A binder for this site on the bacterial penicillinase repressor has to cover a surface of mixed chemistry. Leucine, isoleucine and methionine lie among threonines and glutamines, with charged side chains around them, so burying the nonpolar groups risks cutting their polar neighbors off from water. All structures and changes in binding described here are computed, and none has been measured.

The target sequence: MPKRLDRQLTDLELELMQLVWRLGECTIRDVYEALPQGRDLAYTTVATMIKILEQKGAVTCQKKDRAITVKPRIERSQYESASLRHLNERVFQGDATTMVTRLLDESELTVEELKSLRKLLDERLRS

The starting design, a 63-residue minibinder: SAEEELETIPFLFRYGNELLREAAEAERDGDLDKAEDLRATARLVFRMAREQLRAFRRKYLGQ

Modelled complex:
Amino acid sequence: MPKRLDRQLTDLELELMQLVWRLGECTIRDVYEALPQGRDLAYTTVATMIKILEQKGAVTCQKKDRAITVKPRIERSQYESASLRHLNERVFQGDATTMVTRLLDESELTVEELKSLRKLLDERLRS
Amino acid sequence: SAEEELETIPFLFRYGNELLREAAEAERDGDLDKAEDLRATARLVFRMAREQLRAFRRKYLGQ
């Protein structure tokens, strides 16, 4: 089981994982039908990519009746957290304050979003 | 279907090659863990492509 799962997912794999996370427990056919209109992937390509994701530990697959049921083995939040840790370590040398500052500088957050972030910070300071 | 398999097999070979190119980039950037992960994925992709090609030849071409 790779401990750095976020670094093993390619853009195509992540595109498919976004569908699996949104659908939850689903079939391979459900994933295929959830592709954006105009996405040019054959069903067998999607099925193969799901098998790749299973072998990489991102999903579990179970044959039930005549269909393959797919569910995420990792949660979206777990993948996001691992990706942020890797980025922080590699690019920001562990300086999370700098990483957050750059994100805020590059974002167009509304006042409401900024207030929500302030609330989260206040909660952490009280713990 | 044979049509879907004829699309998928070349797609997998192209995908594996793309991963090898990305692995080389990651190595040049010093991200050796990413490069290794990409190369491992490429090997899996090529294995699956070869297996599907062999099955296609057996199923549709009598080989």

The binder meets the target with two helices and the loop between them. Each step is compared with the baseline, the best design up to that point.

The first step, D37E in helix 2, is computed to be favorable. The aspartate forms a salt bridge with target R4 and a hydrogen bond with target Q8, while the longer glutamate only rests against Q8. Losing polar contacts does not explain the gain. D37E enters the baseline.

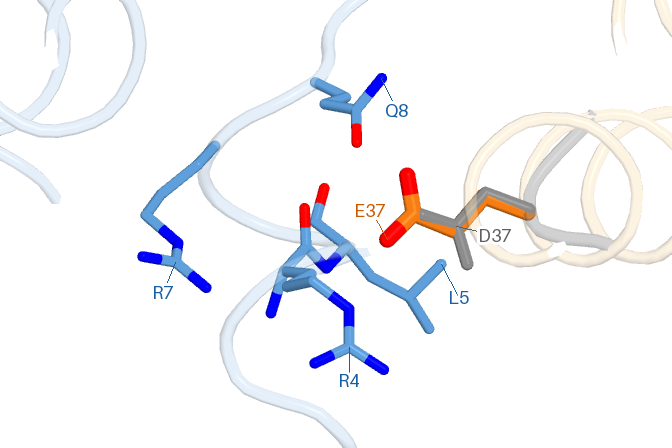
D37E near target R4, R7 and Q8, with the old side chain in gray, the new one in orange and target residues in blue. The close-ups each come from a single predicted structure, whose polar contacts are dashed; the text goes by what most predictions agree on, which may be fewer bonds.

D31L, in the loop, leaves predicted binding about the same and is not kept. The aspartate hydrogen-bonds to target H86 and pairs with the charge of target R90, whereas leucine has no lasting contact. These polar interactions may be worth little more than the ones with water that they replace.

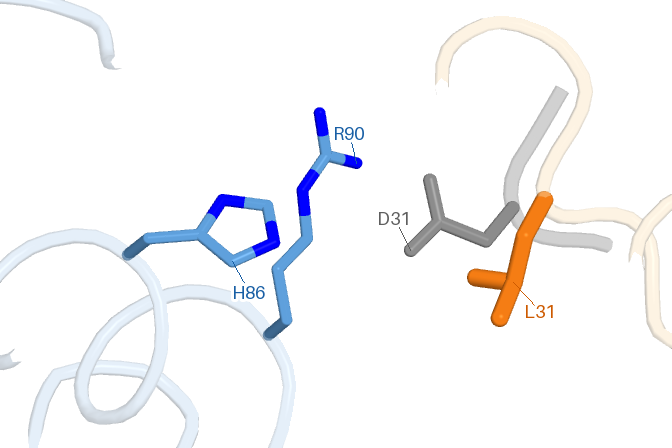
D31L beside target H86 and R90.

With L12F in helix 1, the design is less likely to bind, by the model. The leucine lies against target T48, and the ring reaches target T45, M49 and I52 as well. However, binder M48 loses target T48 and binder E4 loses its packing against target A42. The extra bulk may disturb the surrounding fit.

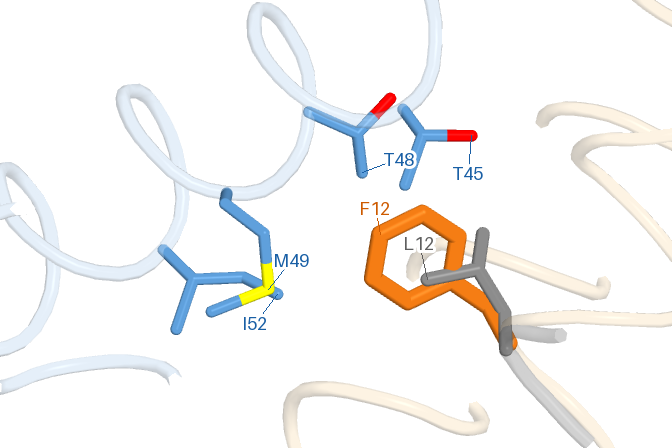
L12F among target T45, T48, M49 and I52.

Combining D29E, K34Y, E37D and L44T is computed to be strongly unfavorable. Binder position 29 loses a backbone hydrogen bond to target R90, and positions 34 and 37 only graze target Q8. At binder position 44, threonine gives up leucine's packing against target I52 and Q55. Lost nonpolar contact is a plausible cause, though no edit is isolated.

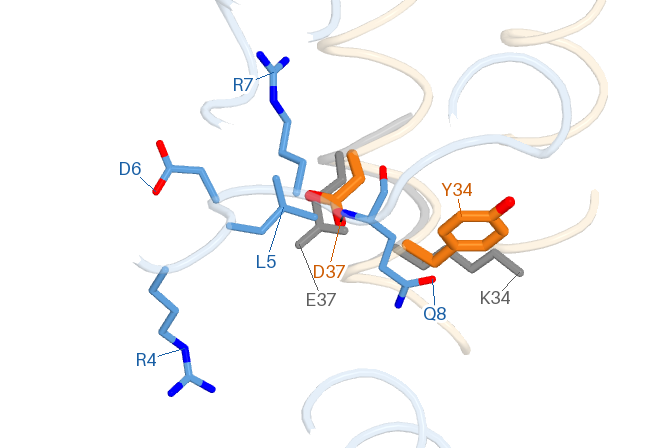
E37D and K34Y beside target residues R4 through Q8.

L44H alone makes binding much less likely, by the model. Histidine still meets target Q55 but no longer reaches target I52. As with threonine, a more polar side chain abandons the isoleucine, which suggests that this part of helix 2 needs an aliphatic group.

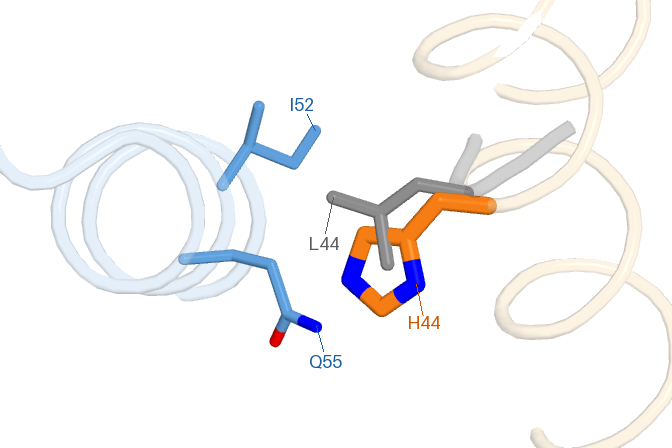
L44H next to target I52 and Q55.

The step Y15F, in helix 1, is computed to be highly unfavorable. Both rings lie against target L12 and M49, but only tyrosine can hydrogen-bond to target T10. Since the edit removes just the hydroxyl, that bond is the likely source of the difference. Tyrosine serves the polar and nonpolar parts of this patch at once.

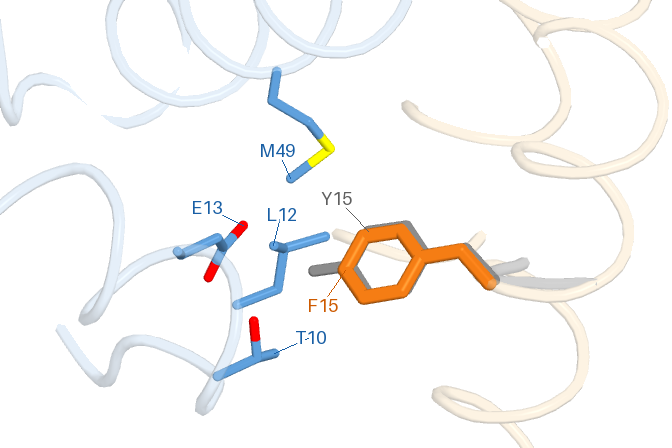
Y15F with target T10, L12, E13 and M49.

Together, T8D, F11L and K34R give a design far less likely to bind, by the model. It cannot be placed reliably, so its contacts are unknown. In the baseline, binder T8 hydrogen-bonds to target T44 and T45, binder F11 covers target L12, L41 and T45, and binder K34 only brushes target Q8. Adding a charge and removing a ring in that close-fitting stretch of helix 1 could each be costly.

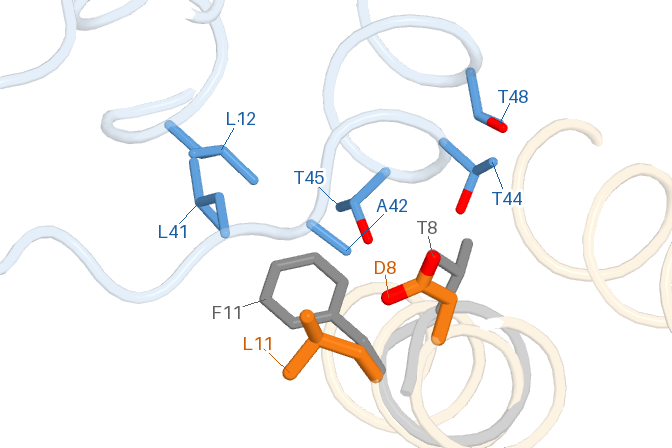
T8D and F11L near target L12, L41, T44 and T45, with the variant laid onto the earlier design's pose.

The helix 2 edits D33E, K34T and E37S are computed to be favorable. Threonine at 34 makes a hydrogen bond to target Q8, which the lysine hardly reached, while binder E33 and S37 touch Q8 only lightly. Binder M48 also gains contact with target Q55. A short hydroxyl side chain may suit the glutamine's amide, but the credit belongs to the group, and all three edits join the baseline.

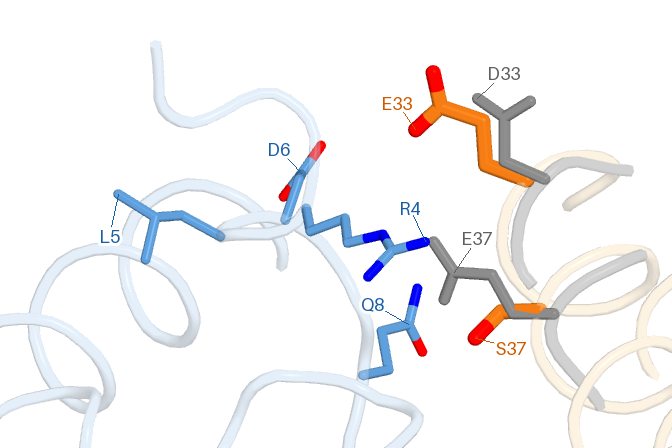
E37S and D33E near target R4, L5, D6 and Q8.

Next come L19M, S37G and R47K, which make binding far less likely, by the model. Methionine keeps the leucine's contact with target T10, and glycine, like serine, only skims target Q8. Lysine loses the arginine's hydrogen bond to target Q55, and binder M48 parts from Q55 too, although binder Y15 gains a bond to target E13. Glycine may also weaken helix 2, but the cause is unresolved.

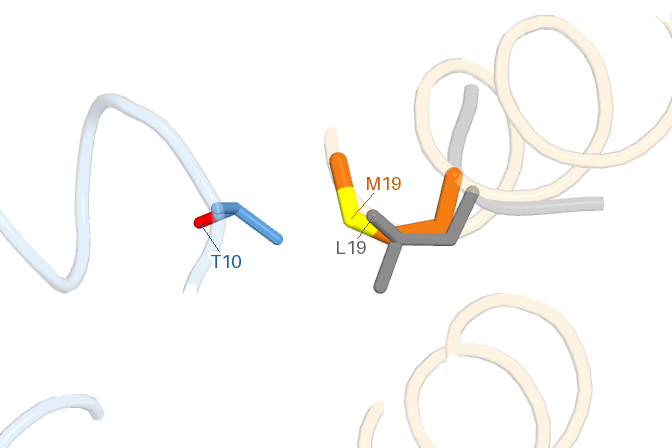
L19M against target T10.

The combination F11S, Y15W, D31R and V45I is computed to be very unfavorable. No dependable binding arrangement emerges. Serine removes the ring that covered target L12 and L41, tryptophan lacks the hydroxyl that bonded to target T10, and arginine brings positive charge to a position that faced target R90. Any of these could contribute, and the effect of enlarging binder V45, near target I52, is unknown.

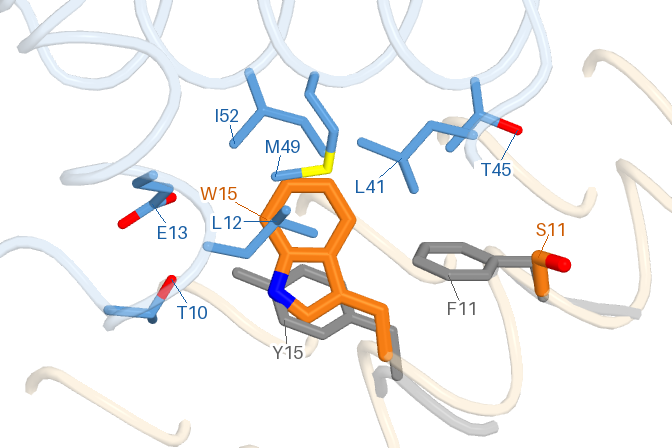
Y15W and F11S near target T10, L12, L41 and M49, with the variant laid onto the earlier design's pose.

E4D, L12M and R47L are computed to be roughly neutral, so the baseline stands. The shorter aspartate loses its packing against target A42 and a backbone hydrogen bond to target T44. Methionine keeps target T48 and adds target M49, perhaps fitting through its flexibility. Leucine at 47 drops the bond to target Q55, which seems dispensable unless the changes cancel.

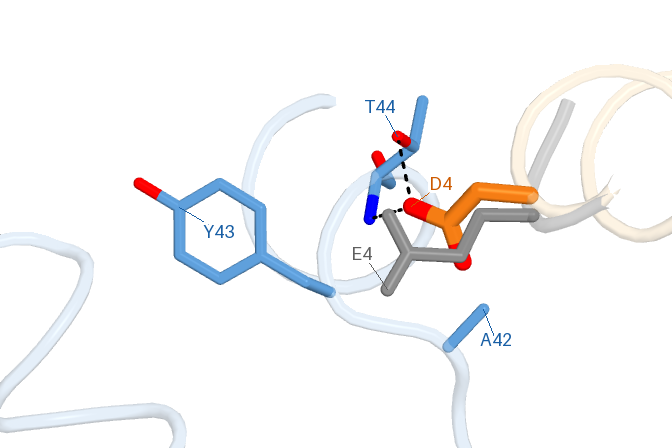
E4D beside target A42, Y43 and T44.

By the model, Y15P is far less likely to bind. The variant has no trustworthy position on the target. Proline removes both the hydroxyl that met target T10 and the ring that met target L12 and M49. It also lacks a backbone NH, so it probably distorts helix 1.

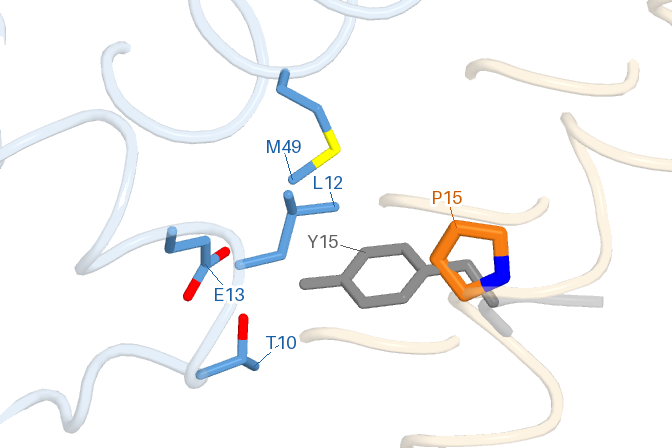
Y15P near target T10, L12, E13 and M49, with the variant laid onto the earlier design's pose.

A step with E7D, L12E, D31S and R47W is computed to be strongly unfavorable. The binder settles differently, and its E4 and T8 lose hydrogen bonds to target T44. Binder D7 and S31 make no sustained contact, and W47 only grazes target Q55. Glutamate at 12 still lies against target T48, and putting a charge in leucine's place is a plausible, unproven cause.

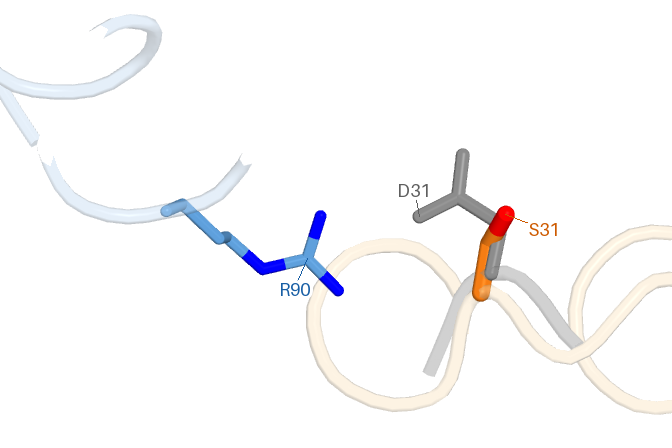
D31S near target R90, with the old binder laid onto the new pose.

With D31I, E33D and R47S, the design is about as likely to bind as before, by the model, and the edits are set aside. Isoleucine gives up the bonds to target H86 and R90, but binder D33 takes over the salt bridge to R90. Serine loses the bond to target Q55. Once more, neither aspartate at 31 nor arginine at 47 appears essential.

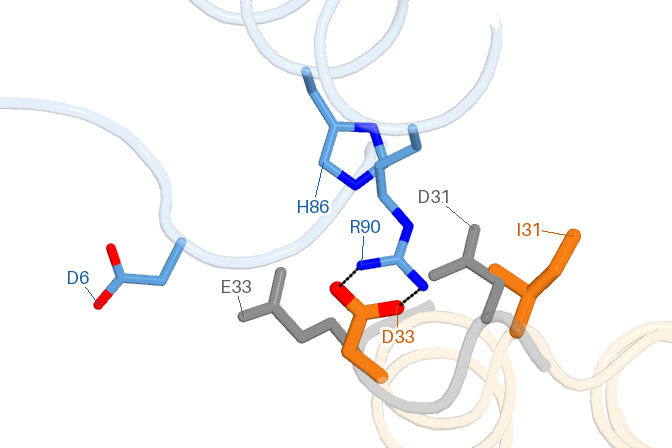
E33D and D31I near target D6, H86 and R90.

Introducing E3R, G16A, M48N and Q52H is computed to be favorable. Asparagine at binder position 48 keeps methionine's contact with target T48 and I52, and replaces simple packing against target K51 and Q55 with hydrogen bonds. Histidine preserves glutamine's bond to target T48. Binder R3 and A16 make no persistent target contact, though alanine may steady helix 1. Elsewhere, binder S37 bonds to the backbone of target Q8, while binder E4 loses its contacts. The amide seems well matched to its polar neighbors, but its share cannot be separated. All four edits are carried forward.

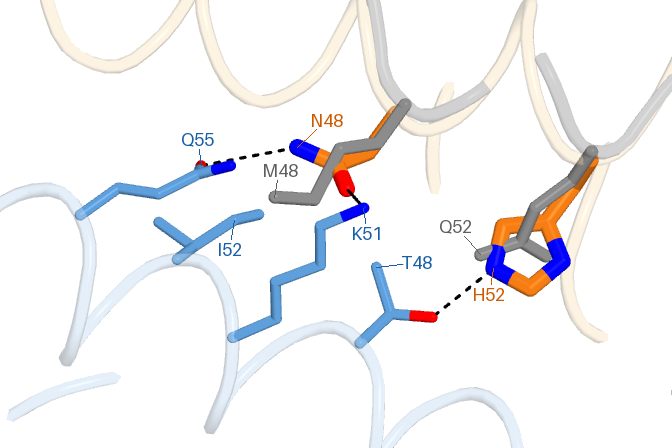
M48N and Q52H with target T48, K51, I52 and Q55.

E7L, T41E and N48V make the design much less likely to bind, by the model. Leucine improves contact with target A42. Glutamate trades threonine's hydrogen bond to target K56 for a salt bridge, but also approaches the negative charge of target E13. Valine cannot bond to target K51 or Q55 and hardly reaches target T48 and I52. Repulsion and lost hydrogen bonds may both outweigh the gains.

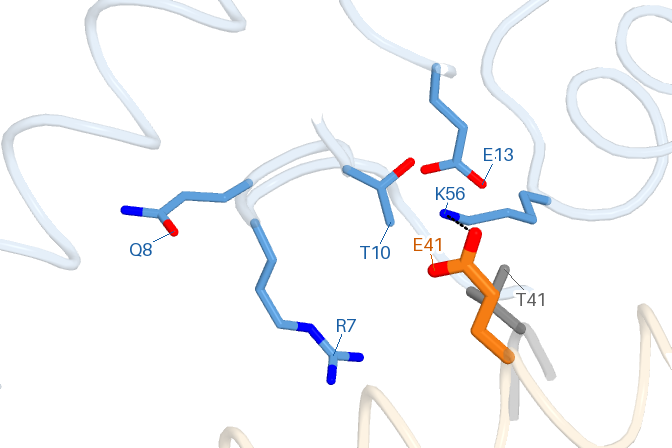
T41E among target R7, Q8, T10, E13 and K56.

For A40L in helix 2, the computed effect is negligible, and alanine stays. Either side chain lies against target R7, so the larger one finds no new partner. Binder L44 regains target I52 while binder Y15 loses packing against target T10, changes that may offset each other.

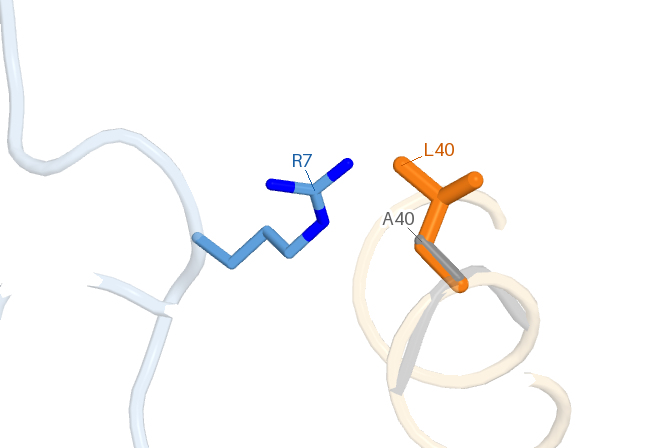
A40L against target R7.

The set E5T, L19E, D31N and A40R is computed to be very unfavorable. Threonine loses a faint contact with target T44, and asparagine touches target R90 without a salt bridge. Glutamate puts a charge against target T10, where leucine sat, and arginine loses alanine's contact with target R7, possibly through repulsion. Since position 31 has tolerated losing its charge, the new charges are likelier culprits.

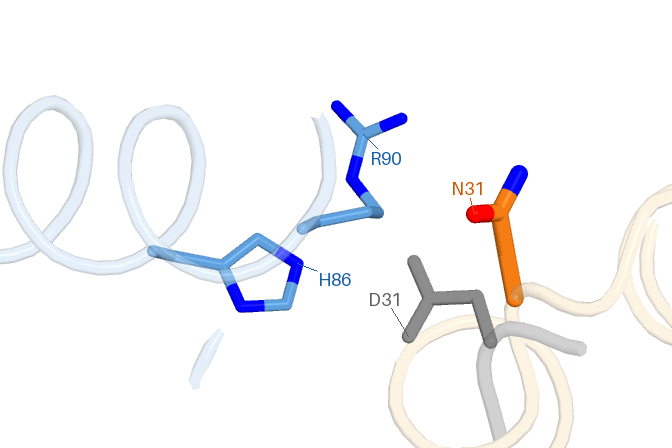
D31N beside target H86 and R90.

The best design carries E3R, G16A, D33E, K34T, D37S, M48N and Q52H, and by the model it is far more likely to bind than the starting design.

Its sequence: SAREELETIPFLFRYANELLREAAEAERDGDLETAESLRATARLVFRNAREHLRAFRRKYLGQ

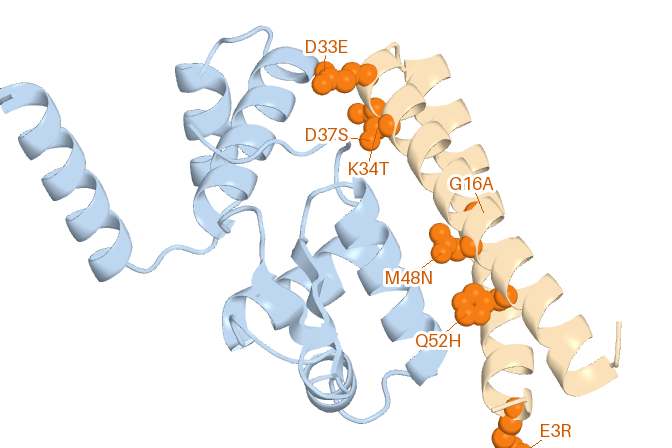
The whole final complex, with the target in pale blue, the binder in pale orange and side chains that differ from the start as orange spheres.

For this target, the predictions favor a helix 1 that combines nonpolar cover with well-placed hydroxyls. The clearest case is tyrosine at binder position 15, bonding to target T10 while covering target L12 and M49. Position 12 suits leucine, or perhaps methionine, better than a bulky ring. Evidence from combined edits also supports threonine at 8, against target T44 and T45, and phenylalanine at 11, against target L12 and L41.

On helix 2, the predictions favor leucine at 44, near target I52 and Q55. With less certainty, they favor neutral hydrogen-bonding groups around it: threonine at 41 for target K56, asparagine at 48 for target K51 and Q55, and short hydroxyl side chains at 34 and 37 for target Q8. Binder positions 31 and 47 appear more forgiving, as does position 40 toward a larger nonpolar group. The changes to avoid are losing the tyrosine hydroxyl, putting proline in helix 1, making position 44 polar and, more tentatively, adding charge at binder positions 8, 12, 19, 40 or 41.